Reshaping a minibinder against MinC

The surface this binder covered on the septum site-determining protein MinC, from Bacillota, was built largely of beta strands. It offered exposed backbone for hydrogen bonding and a spread of hydrophobic side chains, bordered by loops carrying charged residues.

The target sequence was: MVLDRRPPQWSVTPSVSQQNSEERGSVEDSTLLVKRTIRSGQRLHYDGNVVVMGDVNPGAEIVCTGDILVLGSLRGVAHAGAEGKTDAIVFAFRLEPTQLRIAHLISRAPDEKLPQPEGPEVARVVGDRIQLSVYNH

The starting design, a 74-residue minibinder, was: MESLYQRIDLPGIDYEVATARELVEDIVEFLRERFGFSSSFTEEDFLEEVKYMSPREAIRFFIEVISEVYYRAQ

Modelled complex:
Amino acid sequence: MVLDRRPPQWSVTPSVSQQNSEERGSVEDSTLLVKRTIRSGQRLHYDGNVVVMGDVNPGAEIVCTGDILVLGSLRGVAHAGAEGKTDAIVFAFRLEPTQLRIAHLISRAPDEKLPQPEGPEVARVVGDRIQLSVYNH
Amino acid sequence: MESLYQRIDLPGIDYEVATARELVEDIVEFLRERFGFSSSFTEEDFLEEVKYMSPREAIRFFIEVISEVYYRAQ
């Protein structure tokens, strides 16, 4: 079993420095919640973070200045941190983008098919490269 | 000019600009519906954890919790 009843360790020691800002309604951390699958031909450019409760199909595009979170399969184009935020991330339950960019860095799909991801993945900049981390347990 | 021009070309799709609280409410409901779990993790549990987080920090918090929920629902 991967999940137990205890909260994750990081949830007990988090973000003390952040506790004093959220209740003030900061708009600089604007987050767009998209409640359905983004389909081919649909495009989203947003100044902030983007959360998709669904899939992002091939031929769809998300570009934003913050993080991208896809609660489904990301198979389209995703560009997080578009104005140069190298600490931006891209997450998906299945991360299979046709093109992935974070800030000024780009990673394209491999030339041959890879096995499907077994679970959620996070893409982030490590050094000067985009690195995928499989979240398992 | 390198500023990102906003363009939300999502005809027929529901979307909203969400607070951290709204993110918790909608994501928890989505996970419940998609994975069919009746977890003891309620909106109140998530709200308590993210109470003073920014929306971006709440997103980062959710990644770890959501990943565990995903694996448990396998």
């Amino acid at each position: 079993m991967v999940l137990d009843r205890r909260p994750p360790q990081w949830s007990v020691t988090p973000s003390v420095s952040q506790q004093n800002s959220e209740e003030r309604g900061s708009v600089e951390d604007s987050t767009l919640l998209v409640k359905r699958t983004i389909r081919s031909g649909q495009r989203l450019h947003y100044d902030g973070n983007v959360v998709v409760m669904g899939d992002v199909n091939p031929g769809a595009e998300i570009v934003c200045t913050g993080d991208i979170l896809v609660l489904g399969s990301l198979r389209g184009v995703a560009h997080a941190g578009a104005e140069g935020k190298t600490d931006a991330i891209v997450f998906a339950f299945r991360l299979e983008p046709t093109q992935l960019r974070i800030a000024h860095l780009i990673s394209r799909a491999p030339d041959e098919k890879l096995p499907q991801p077994e679970g959620p993945e996070v893409a982030r900049v490590v050094g000067d490269r985009i690195q995928l981390s499989v979240y398992n347990h | 000019m390198e500023s990102l021009y906003q363009r939300i070309d999502l005809p027929g799709i529901d979307y909203e600009v969400a607070t951290a609280r709204e993110l918790v409410e909608d994501i928890v409901e989505f996970l419940r519906e998609r994975f069919g779990f009746s977890s003891s993790f309620t909106e109140e549990d998530f709200l308590e954890e993210v109470k003073y987080m920014s929306p971006r920090e709440a997103i980062r918090f959710f990644i770890e919790v959501i990943s565990e929920v995903y694996y448990r629902a396998q």

The binder laid an extended segment along MinC's L33 and K35, while its first and third helices covered MinC's V51, L69, L71, F91 and F93. All structures and binding effects here were predicted by a model, and none was measured in an experiment. In each round, a script made replacements in the best design so far.

Round 1 tried P11→D and I63→L. The binder's P11, in a loop, made a backbone hydrogen bond to MinC's Q42, and I63, in the third helix, rested on MinC's L69 and F91. Predicted affinity fell, and the pair was dropped. L63 kept both contacts, whereas D11 lost the hydrogen bond. That suggested the loop suffered without its rigid proline, though neither replacement was tested alone.

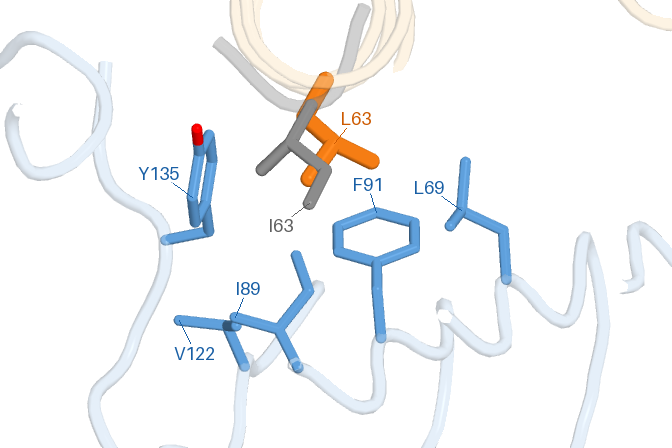
I63→L is shown near MinC's L69 and F91, with the old side chain gray, the new one orange and target residues blue. Only one of the repeated predictions is pictured each time, with dashes for its possible hydrogen bonds; only those that persist from model to model count as bonds in the text.

Round 2 combined E16→S and M53→Y. The binder's strand residue E16 paired with the backbone of MinC's L33 and formed a salt bridge with its K35, while the binder's loop residue M53 had no stable partner. The design ranked about the same and was not kept. S16 retained only the backbone bond, and Y53 reached MinC's T13. The salt bridge may have been dispensable, or the new contact may have offset its loss.

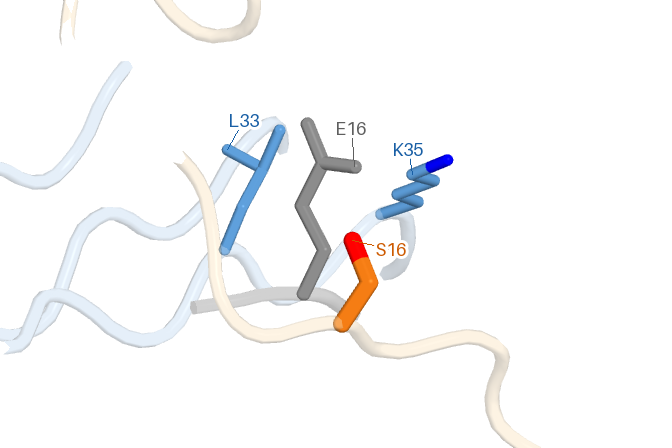
E16→S is shown beside MinC's L33 and K35.

Round 3 made Y52→N, at a loop position with no lasting target contact, and E68→P, where the third helix grazed MinC's H137. Predicted affinity hardly moved, so the starting design stayed. Neither position changed its contacts. Proline usually disturbs a helix, but it seemed tolerated here.

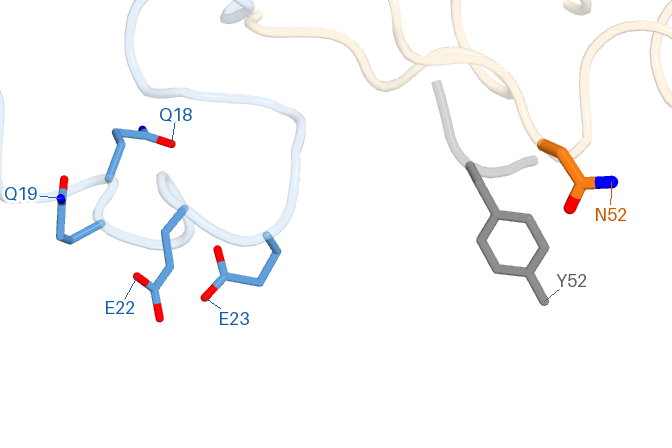
Y52→N is shown with MinC's Q18, Q19, E22 and E23.

Round 4 introduced F41→H and I66→N. The loop residue F41 had no regular contact with MinC, while I66, in the third helix, lay against MinC's L71 and F93. The pair was computed to be unfavorable and was discarded. Neither new residue engaged the target. Taking a hydrophobic partner from that patch was the likely cost, although H41 could have affected the binder's own fold.

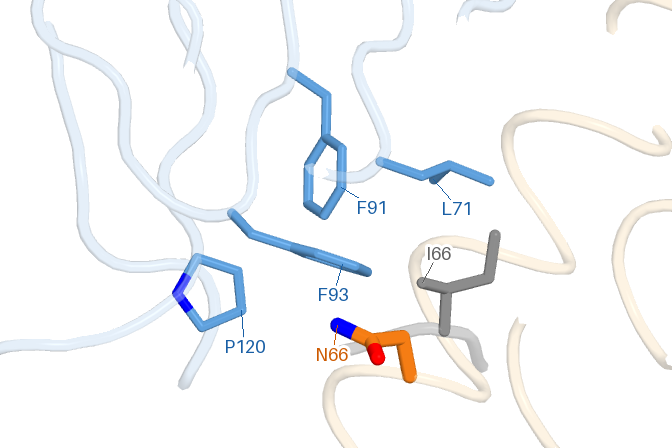
I66→N is shown near MinC's L71 and F93.

Round 5 tested L10→H and I27→V. The loop residue L10 nestled among MinC's V34, I38 and L44, and I27, in the first helix, met MinC's L71. This design ranked lower and was set aside. V27 still reached its partner, but H10 left the hydrophobic cluster for MinC's Q42, probably because polar histidine suited that cluster poorly.

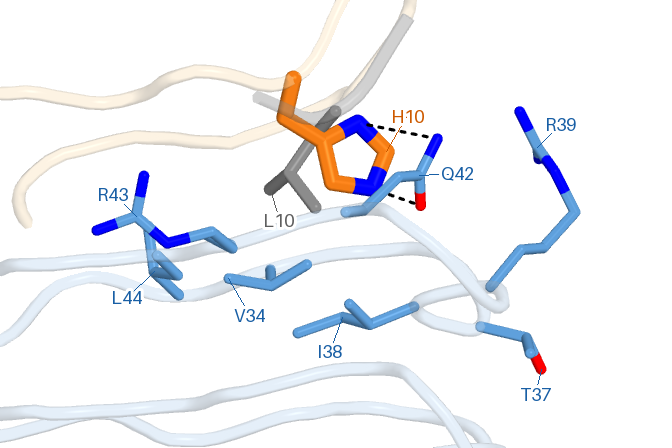
L10→H is shown with MinC's V34, I38, Q42 and L44.

Round 6 brought P55→G and S67→V to the third helix. P55 sat against MinC's D29, and S67 against MinC's P120 and Y135. Predicted affinity rose, making this the best design so far. G55 formed a backbone hydrogen bond to MinC's D29, and V67 added MinC's F91 to the serine's contacts. Either could have helped: glycine has a backbone NH that proline lacks, and valine offers an aromatic ring more nonpolar surface than serine does.

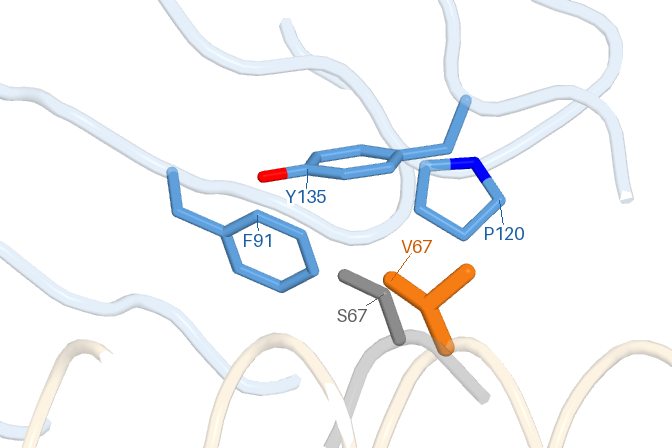
S67→V is shown beside MinC's F91, P120 and Y135.

Round 7 applied M53→D and E64→F to that new design. The binder's M53 still lacked a stable partner, while E64, in the third helix, touched MinC's P8 and hydrogen-bonded to its W10. Predicted affinity fell sharply, and both were rejected. F64 only brushed MinC's W10 and Y135, and D53 came just within reach of MinC's E28. Repulsion between those acids, or a poorly accommodated phenylalanine, might have been responsible.

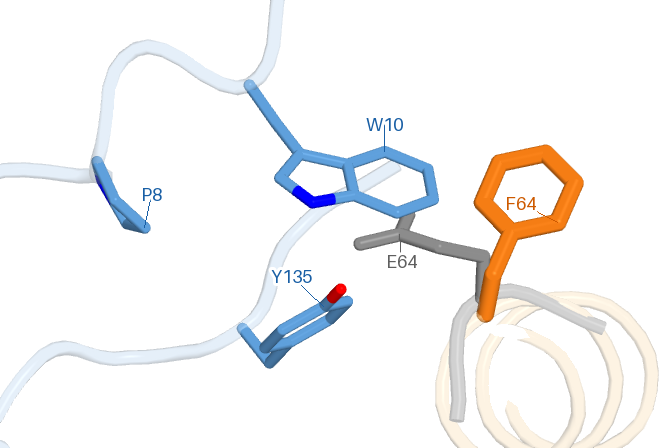
E64→F is shown with MinC's P8, W10 and Y135.

Round 8 paired I8→L with E64→K. The loop residue I8 lay on MinC's L32, L44 and Y46, and E64 on MinC's P8 and W10. The ranking was essentially unchanged, and neither was adopted. L8 lost the tyrosine contact, and K64 held no target residue. Losing the glutamate's contacts therefore seemed insufficient to explain round 7.

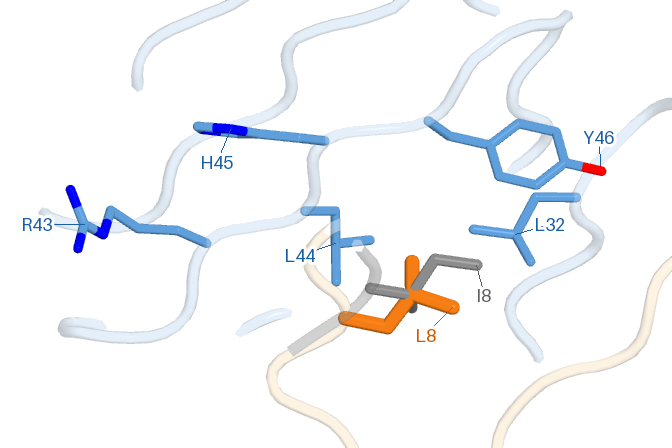
I8→L is shown beside MinC's L32, L44 and Y46.

Round 9 tried E49→W in the second helix and R72→K in the third. E49 formed a salt bridge with MinC's R6, and R72 touched MinC's M1. The pair was computed to be roughly neutral and was left behind. W49 settled against MinC's P7 and P8, while K72 disengaged, suggesting that these particular contacts with the target's N-terminal stretch mattered little.

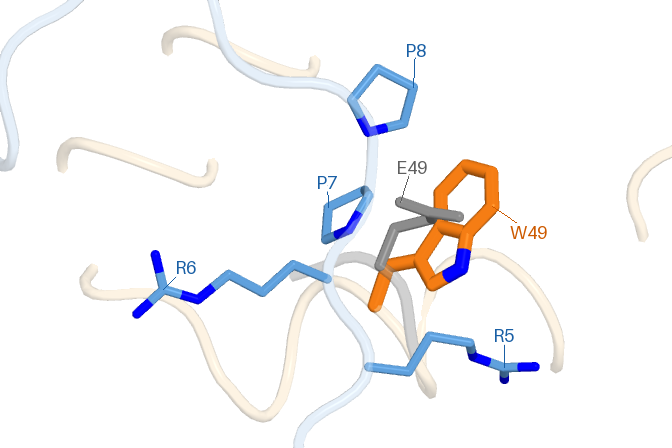
E49→W is shown near MinC's R6, P7 and P8.

Round 10 changed both ends of the binder with L4→R and A73→V. L4 skimmed MinC's D47, and A73 skimmed MinC's M1. Predicted affinity stayed level, so the best design so far stood. R4 grazed MinC's H45 and V73 found no lasting partner, consistent with both positions being peripheral.

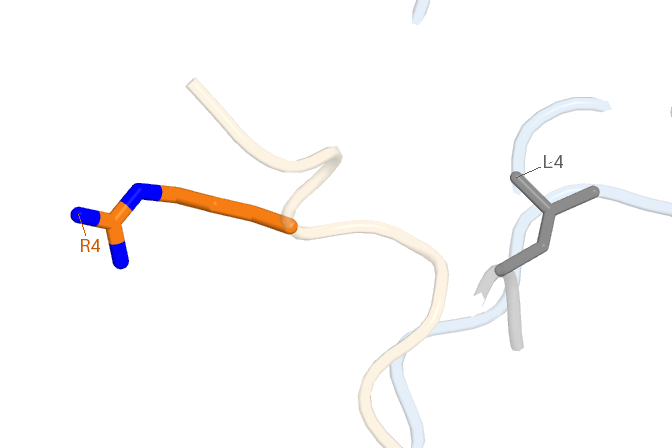
L4→R is shown with the old binder laid onto the new pose and no target residue close enough to draw.

Round 11 combined Y5→P with R72→K. The loop residue Y5 had no consistent contact, and R72 lay against MinC's M1. The design ranked about level and was not retained. P5 lightly touched MinC's H45 and K72 again let go, further evidence that the arginine contributed little.

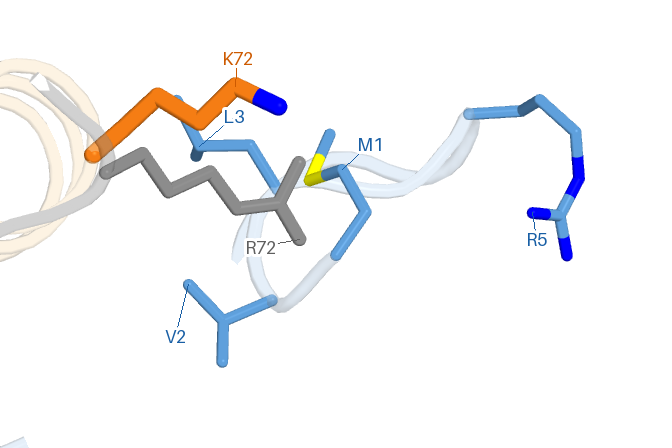
R72→K is shown with MinC's M1, V2, L3 and R5.

Round 12 made S38→W and I59→H. The loop residue S38 shared a backbone hydrogen bond with MinC's L3, and I59, in the third helix, pressed against MinC's N49, V51 and L69. The pair was predicted to weaken binding greatly and was dropped. W38 lost the backbone bond, while H59 gained a hydrogen bond to MinC's T31 but lost MinC's V51. A polar ring probably fitted this partly hydrophobic site badly, though W38 may have shared the blame.

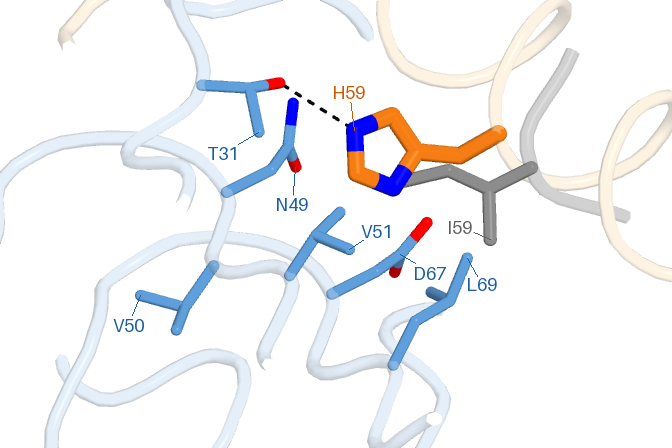
I59→H is shown among MinC's T31, N49, V51 and L69.

Round 13 tested R56→Q and I63→L in the third helix. R56 formed salt bridges with MinC's D67 and D87 and a backbone hydrogen bond to its D29, while I63 contacted MinC's L69, F91 and Y135. Predicted affinity increased, and both replacements were carried forward. Q56 kept only the bond to MinC's D29, and L63 kept the isoleucine's partners. Nearby, the binder's I59 gained MinC's T31 and D67, so the smaller glutamine may have let the helix settle differently. I63→L had also appeared in the lower-ranked pair of round 1, leaving its own contribution uncertain.

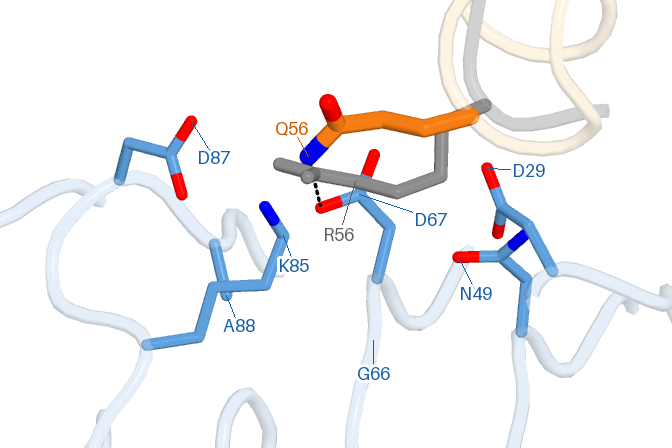
R56→Q is shown with MinC's D29, D67 and D87.

Round 14 introduced I8→K and A18→L, both in loops. I8 covered MinC's L32, L44 and Y46, while A18 touched MinC's L33 and paired with the backbone of its T31. Predicted affinity was little changed, and the pair was not kept. The binder shifted, with L18 preserving the alanine's contacts and K8 leaving the target. The contacts did not explain why that loss was tolerated.

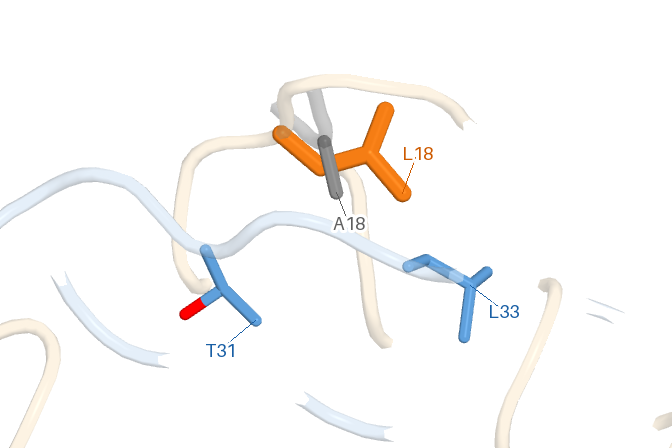
A18→L is shown beside MinC's T31 and L33.

Round 15 tried Q6→A and I59→A. The loop residue Q6 lay against MinC's Y46 and hydrogen-bonded to the backbone of its D47, and I59 contacted MinC's T31, N49, V51, D67 and L69. The design ranked far lower and was rejected. The binder moved, leaving A6 grazing MinC's H45 and A59 scarcely reaching MinC's V51 and L69. Alanine was probably too small to fill the isoleucine's site, though losing the glutamine's contacts could also have mattered.

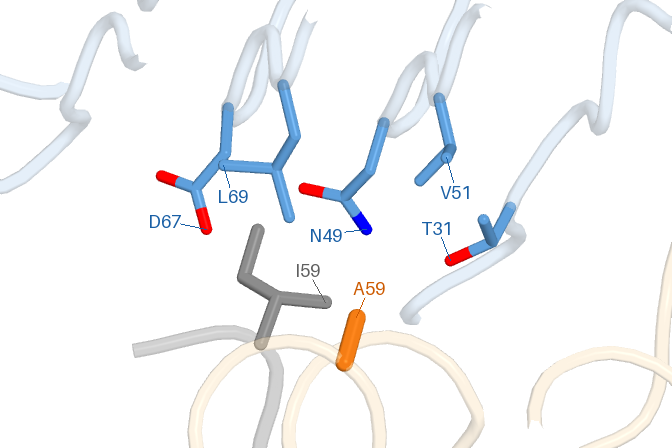
I59→A is shown among MinC's T31, N49, V51, D67 and L69.

Round 16 paired D14→E with I59→V. The loop residue D14 touched MinC's K35 and paired with its backbone, and I59 occupied the same site around MinC's V51 and L69. The result ranked about the same and was not adopted. E14 preserved the aspartate's contacts, and V59 held MinC's T31, N49 and L69. Valine lost MinC's V51, as histidine had, so a branched, nonpolar side chain seemed more important than that single contact.

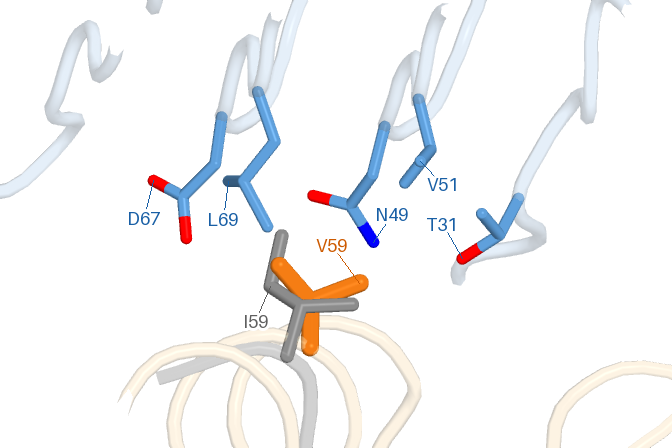
I59→V is shown among MinC's T31, N49, V51, D67 and L69.

The best design overall came from round 13 and carried P55→G, R56→Q, I63→L and S67→V. It ranked far higher than the start, and its interface was predicted with confidence.

Its sequence was: MESLYQRIDLPGIDYEVATARELVEDIVEFLRERFGFSSSFTEEDFLEEVKYMSGQEAIRFFLEVIVEVYYRAQ

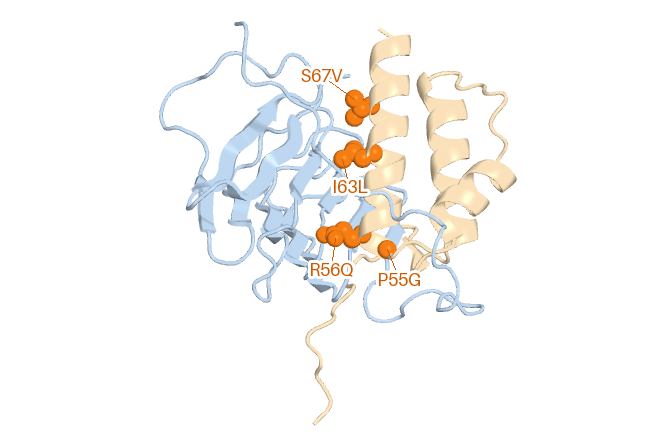
The final complex is shown with MinC pale blue, the binder pale orange and the side chains that differ from the start as orange spheres.

Taken together, the predictions favored a binder that paired its backbone with MinC's T31, L33 and K35 and covered the hydrophobic surface with aliphatic side chains. On the binder, that meant leucine at 10, isoleucine or valine at 59, leucine or isoleucine at 63, isoleucine at 66 and valine at 67. Near MinC's D29, they favored glycine at binder position 55 and glutamine at 56, both hydrogen-bonding through the backbone, with no need for the arginine's salt bridges.

The predictions disfavored designs with polar residues at binder positions 10, 59 or 66, alanine at 59, aspartate at 11, or aspartate at 53 together with phenylalanine at 64. Because the replacements came in pairs, each preference for a single position remained an inference.